# A Nanobody on a Cupin Domain: Side Chains at the Interface

The target is a cupin domain-containing protein from Thalassobaculum sp.

Target sequence: MTTTPERGQSIPDASHLYEVERRARHLERPGFRITELQLSPDQTVPWHSHTHVGDTFYVLDGRMRLFLQAPKESVELGPGESYAVAPGRPHLVTNAGDASLTFLVLQGVGQYDYVPLVSRA

Starting nanobody, with residues numbered sequentially along the chain: QVQLVESGGGSVQAGGSLRLSCAASGSLWALYAVGWFRQAPGKEREGVAALITADGKTYYANSVKGRFTVSLDNAKNTVYLQMNSLKPEDTALYYCAAAITAGRSMLSPSAYDYWGQGTQVTVSA

The two are predicted to dock like this:
């Protein structure tokens, strides 16, 4: 089992790779999971992609600014709004507000992994 | 690992200009931010300028506002620090740094994960 990912290496569990205020796994089944994340204005989910799953982000509270590549795109989401990211598409999740951002990430269908574009030392 | 290489340092008389460059081993867009820091002998490393790679937002220390400009060239995968109206107090070793995630202050060294070796800037009176 790997403890420190290399750049571009597929990782089965990314919970140690970035900090959040709160994380709750609401559902996990083969090929699908629902995770709730809470980010301070100072926290991000770094640039990454997923090999097989797509991400659907659903904002519960606060404002999300989602940056994407392939193609380049920027999307801002408020409460009740969602955005689906295709498998393989690099994305960066940021907090666009001055209060905590709370959102769901619905991930599927397929085997979960996390492919960081740049690993934190 | 991200490798950062600074260049463009040198000696210049007060009032002059220099442009520093920071090249990264991987694509700059994959970083959250690039920052410029400086350290004079006997002093702590201090933030000078920072740029958020995804949207181009910039931050400057008050001591350099209006004189220094940070910019990004994605085609050349390079971040620049244009330094105009240089003063002797700008003399320092200048570092490029990269952040993977946001921090409390993007002018704080603690927000940054990777560091270059530095390039010397010397401004004579």

All structures and binding outcomes described here are computed predictions, not laboratory measurements.

## CDR2 beside F67

Round 1 tested A54→M in CDR2 of the nanobody. The calculation strongly disfavored it, and the starting design remained the best design so far. In that design, A54 packed its small methyl group against the target's F67, an aromatic residue on a strand. With methionine, the model no longer settled on a reliable arrangement, so there are no new contacts to compare. Methionine is longer and more flexible than alanine, and may fit poorly in this spot.

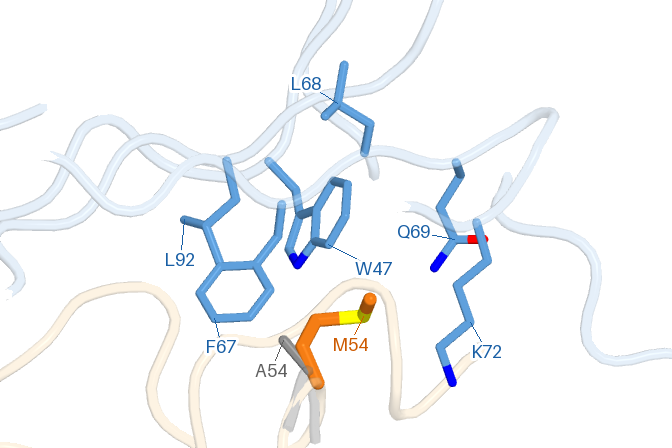
The mutation A54→M near target residues F67, W47 and L92, with the old side chain in gray, the new one in orange and the target's residues in blue. Each close-up shows one of several predicted models, with close polar atoms joined by dashes; the text counts only contacts that most of the models share.

## The target's C-terminal tail

Round 2 tested Y114→W, near the end of CDR3. It was predicted to improve binding, and W114 was carried forward. The tyrosine side chain had hydrogen-bonded to the backbone of the target's S119 and packed on A121. Tryptophan gave up both of those interactions but packed across V118, S119 and R120. Its larger aromatic surface probably compensated for the lost hydrogen bond.

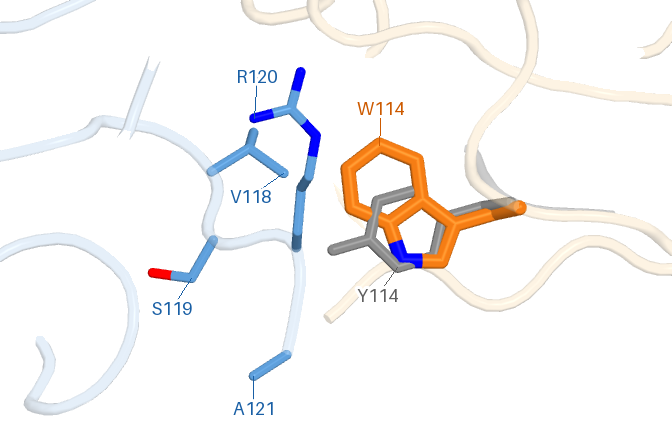
The mutation Y114→W beside target residues V118, S119, R120 and A121.

Round 3 joined CDR1 to CDR3 with Y32→E/I100→V. The predicted effect was strongly negative, so both mutations were dropped. In the best design so far, Y32 packed on the target's T44, while I100 packed on V118 and R120. The double mutant gave no dependable binding arrangement. Glutamate replaces an aromatic ring with a charged, flexible chain, which may suit T44 poorly, but the pair was tested together and the blame cannot be assigned.

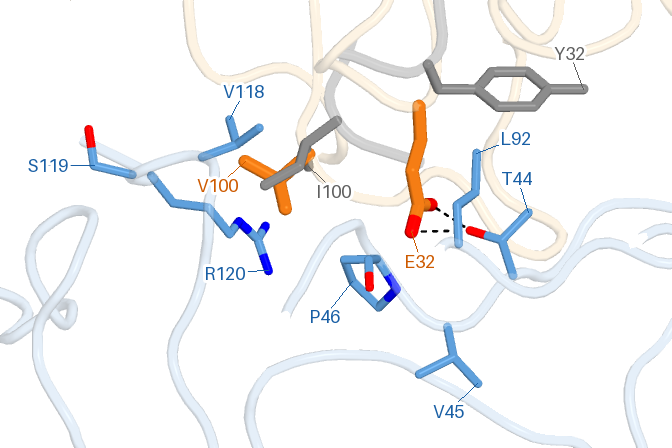
The mutations Y32→E/I100→V, with target residues T44, P46, V118 and R120 among those drawn.

## The loop from D42 to T44

Round 4 tested A102→L in CDR3. It was predicted to impair binding, and A102 was kept. The alanine had packed on the target's D42. Leucine, though larger, made only marginal contact with D42, Q43 and T44. Elsewhere, the binder's S27 gained a hydrogen bond to the target's T3, and W29 and A30 gained packing on P5, but T101 lost its hydrogen bond to R120. A bulky, greasy side chain is probably a poor match for this largely polar loop.

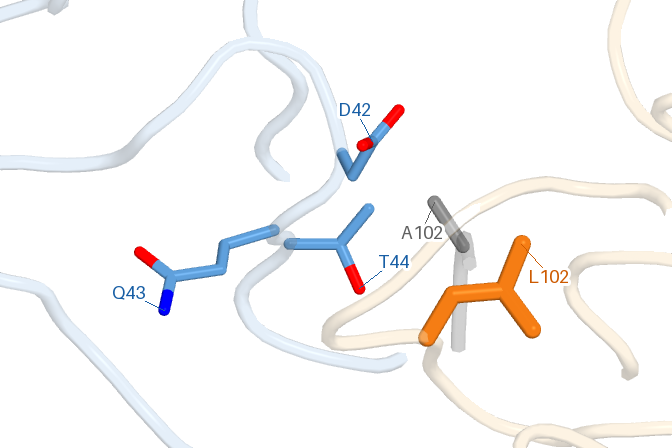
The mutation A102→L facing target residues D42, Q43 and T44.

Round 5 tested Y32→L/R104→Y. The calculation strongly disfavored the pair, and neither mutation was kept. Y32 had been packing on T44, whereas R104, in CDR3, had only grazed D42. No trustworthy placement emerged for the double mutant. Leucine is hydrophobic but lacks tyrosine's flat ring, a possible reason for the result; the change at R104 may also have contributed.

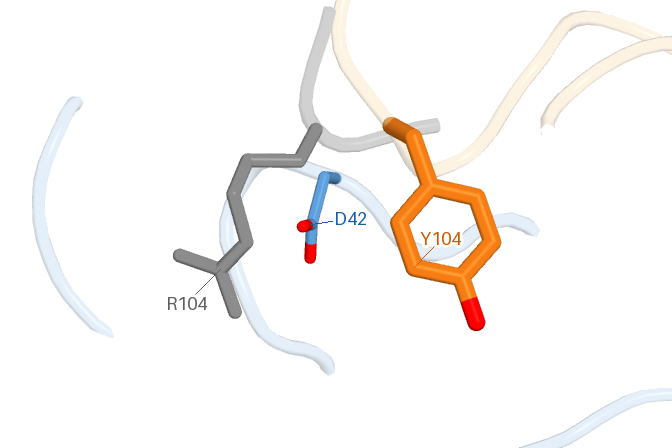
The R104→Y part of the double mutant, laid onto the earlier design's pose beside target residue D42.

Round 6 tested Y32→F/I100→L. The predicted effect was close to neutral, so the best design so far stayed as it was. F32 kept the packing on T44. L100 held on to V118 and R120 and added contact with P46, while W29 also reached P5. Phenylalanine is tyrosine without the hydroxyl, so the ring may matter more here than the hydroxyl does, although a cost at one position could have been hidden by a gain at the other.

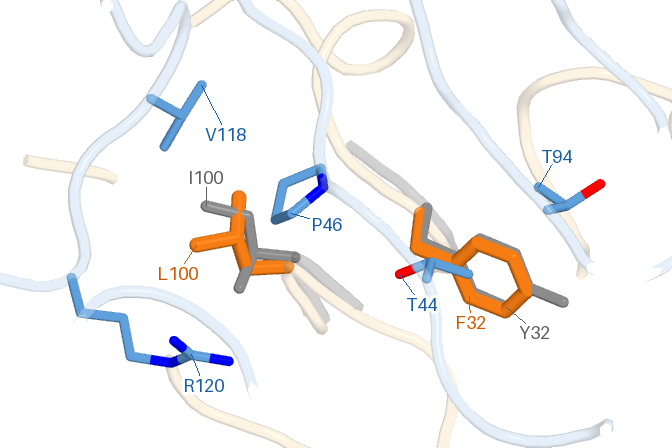
The mutations Y32→F/I100→L, with target residues T44, P46, V118 and R120 among those drawn.

## Between F67 and T44

Round 7 returned to CDR2 with A54→G. It was predicted to impair binding severely, and A54 stayed. The mutation removes only a methyl group, but that methyl was the part of the side chain packing on F67. The model again failed to find a dependable arrangement. Glycine offers F67 no side chain and makes the backbone more flexible, either of which could contribute.

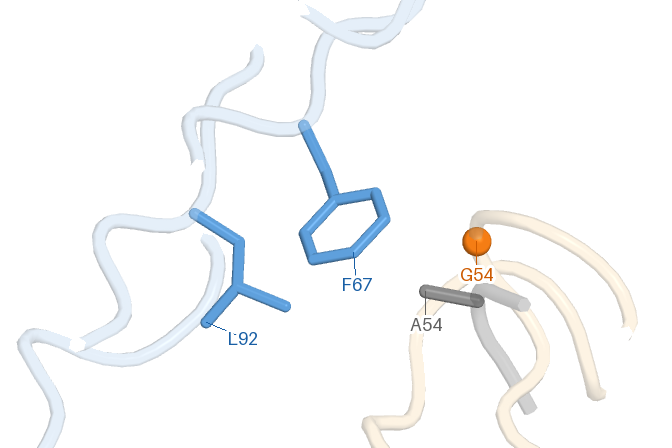
The mutation A54→G near target residues F67 and L92.

Round 8 tested Y32→H in CDR1. The calculation disfavored it by a large margin, and Y32 was retained. Histidine made only slight contact with T44, L92 and T94, in place of tyrosine's packing on T44. R104 gained packing on P41 and D42, but A102 lost D42, T101 lost its hydrogen bond to R120, and D113 lost its packing on R120. Histidine's ring is smaller and more polar, which may explain its weaker hold on this patch.

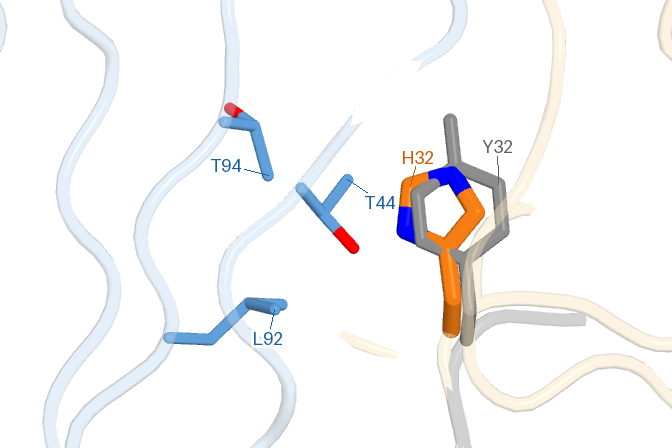
The mutation Y32→H near target residues T44, L92 and T94.

## CDR3 between P46 and R120

Round 9 tested I100→Y. The predicted effect was negative, and I100 was kept. The tyrosine still packed on V118 and R120 and even added P46. At the same time, T101 lost its hydrogen bond to R120, and D113 no longer packed on that residue. The larger side chain may have disturbed its neighbors, so that more contact at position 100 did not mean a better interface overall.

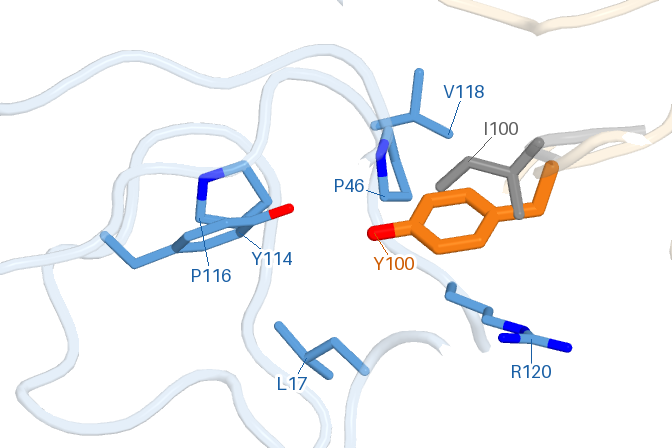
The mutation I100→Y, with target residues P46, V118 and R120 among those drawn.

Round 10 tested A30→W/I100→A, one mutation in CDR1 and one in CDR3. It was predicted to impair binding severely, and both were rejected. A30 had packed on L117; W30 spread over R7, W47, L117 and V118. Meanwhile A100 kept V118 but lost R120. Three binder neighbors also lost contacts: W29 with L117, and both L31 and W114 with V118. The bulky tryptophan may have displaced them, though the shortened side chain at position 100 could be equally responsible.

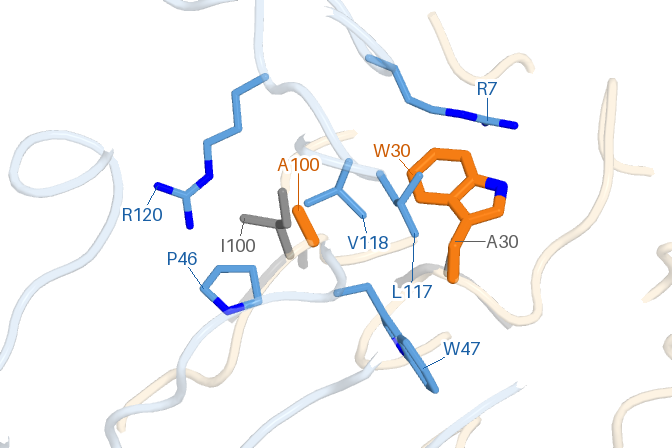
The mutations A30→W/I100→A, with target residues R7, W47, L117, V118 and R120 among those drawn.

Round 11 tested A54→L in CDR2. The calculation strongly disfavored it, leaving A54 in place. Alanine's contact with F67 was once more the reference, and the leucine variant had no reliable pose to set against it. Leucine is hydrophobic, so greasiness alone does not seem to be enough here; its branched bulk may be the difficulty.

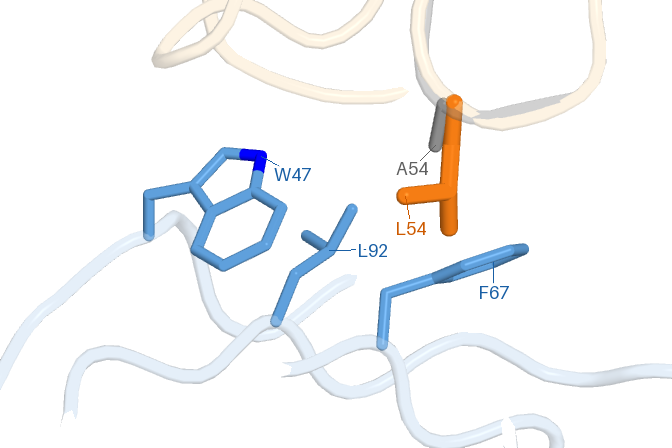
The mutation A54→L, laid onto the earlier design's pose near target residues W47, F67 and L92.

Round 12 tested T101→D in CDR3. It was predicted to impair binding, and T101 was kept. Threonine had packed on P46 and hydrogen-bonded to R120. Aspartate formed a salt bridge with R120 but lost the packing on P46. Since D113 already supplied a negative charge to R120, a second one may have added too little to repay that loss.

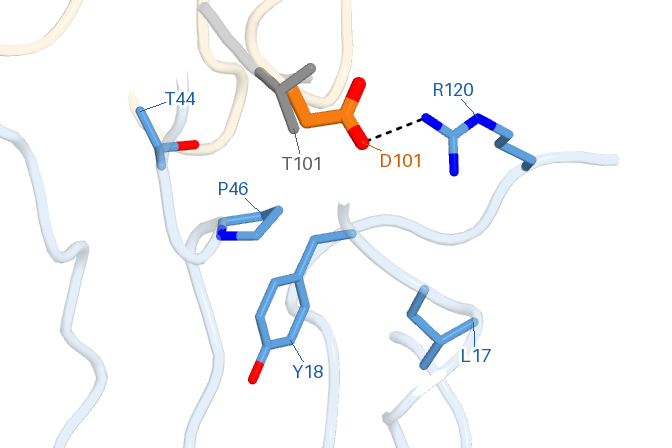
The mutation T101→D, with target residues T44, P46 and R120 among those drawn.

## CDR1 and CDR2 side by side

Round 13 tested A30→I/A54→P. The predicted effect was positive, and both mutations were carried forward. I30 extended the packing on L117 to R7 and V118, while P54 kept F67 and added L92. L31 gave up its packing on V118 but gained a backbone hydrogen bond to W47; T101 lost its hydrogen bond to R120. The added hydrophobic contact on both loops is a plausible reason for the gain, but the two mutations were never separated.

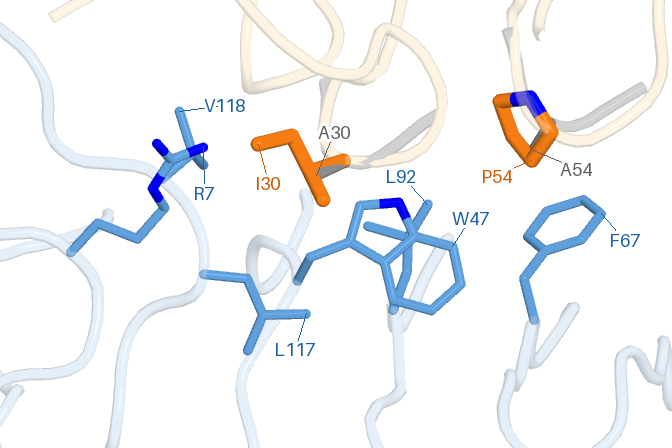
The mutations A30→I/A54→P, with target residues F67, L92, L117 and V118 among those drawn.

Round 14 tested I52→L, also in CDR2. The predicted effect was roughly neutral, so I52 stayed. Neither side chain had a lasting contact with the target, and the two are similar in size and greasiness. The L31 backbone hydrogen bond to W47 disappeared, with no clear predicted cost.

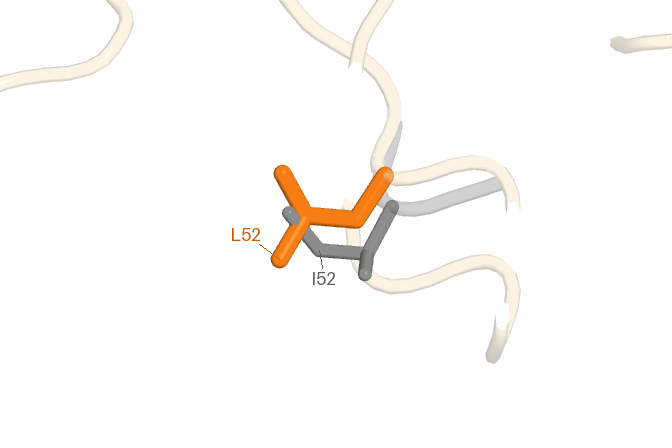
The mutation I52→L, with no target residue close enough to be drawn.

## From T44 to D98

Round 15 tested A102→G in CDR3. It was predicted to improve binding by a large margin, and G102 joined the best design so far. Alanine's packing on D42 gave way to a hydrogen bond from the glycine backbone to T44. I100 also packed on P46, T101 regained its hydrogen bond to R120, and R104 formed a salt bridge with D98. With no side chain in the way, glycine probably lets the backbone come closer to the target's loop.

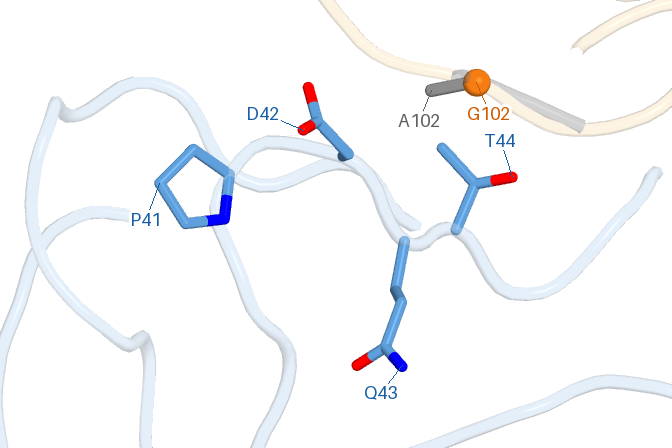
The mutation A102→G beside target residues P41, D42, Q43 and T44.

Round 16 tested R104→N. The calculation rated it about equal to the best design so far, which therefore kept R104. Arginine's salt bridge with D98 was lost, and asparagine only brushed P41 and D42. The charge pair seems to have contributed little to the predicted binding.

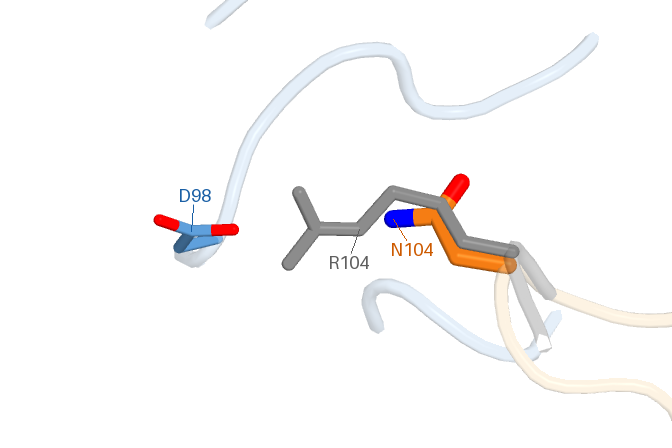
The mutation R104→N near target residue D98.

## D113 and R120

Round 17 tested D113→E. Its predicted effect was nearly neutral, and D113 was retained. Aspartate had packed on R120 and formed a salt bridge with it; glutamate, which has the same charge but a longer chain, kept no steady contact. T101 lost its packing on T44 and its hydrogen bond to R120, and W114 lost S119. The contacts do not explain why so many losses cost so little.

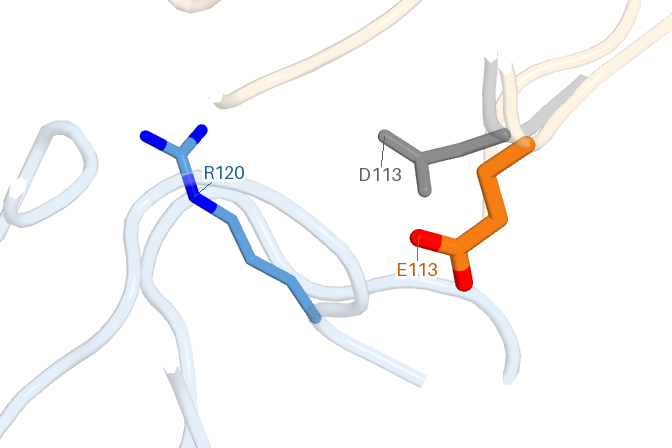
The mutation D113→E beside target residue R120.

The overall best was the design from round 15, which carries A30→I, A54→P, A102→G and Y114→W. It was predicted to bind far better than the starting nanobody.

Best design: QVQLVESGGGSVQAGGSLRLSCAASGSLWILYAVGWFRQAPGKEREGVAALITPDGKTYYANSVKGRFTVSLDNAKNTVYLQMNSLKPEDTALYYCAAAITGGRSMLSPSAYDWWGQGTQVTVSA

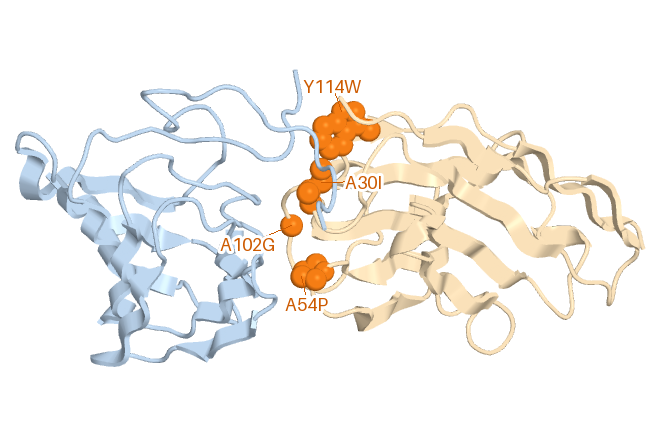
The whole complex, with the target in pale blue, the nanobody in pale orange and the side chains that differ from the start shown as orange spheres.

## What this target wants from a binder

The predictions favor a binder that lays hydrophobic and aromatic surface along the target's F67, L92, L117 and V118, and meets the loop at T44 closely. At position 54, compact side chains do best: alanine served, and proline was favored alongside A30→I, while glycine, leucine and methionine were strongly disfavored. At position 30, isoleucine looks suitable, though only as part of that pair; tryptophan did badly, but together with I100→A.

Position 32 appears to need a tyrosine-like ring against T44. Phenylalanine was tolerated in a pair, and histidine alone was a poor substitute. At position 102, the predictions favor glycine, whose backbone can reach T44, and count against bulky leucine. Position 100 suits a medium-sized aliphatic residue: isoleucine worked, leucine was tolerated in a pair, and tyrosine was disfavored.

Near the C-terminal tail, tryptophan at position 114 offers broad packing, and threonine at position 101 is preferred to aspartate. The salt bridges to D98 and R120 are best treated as optional, since mutations that removed either one left the prediction almost unchanged. The main things to avoid are bulk at positions 54 and 102, loss of the ring at position 32, and the assumption that an added contact or charge must improve binding.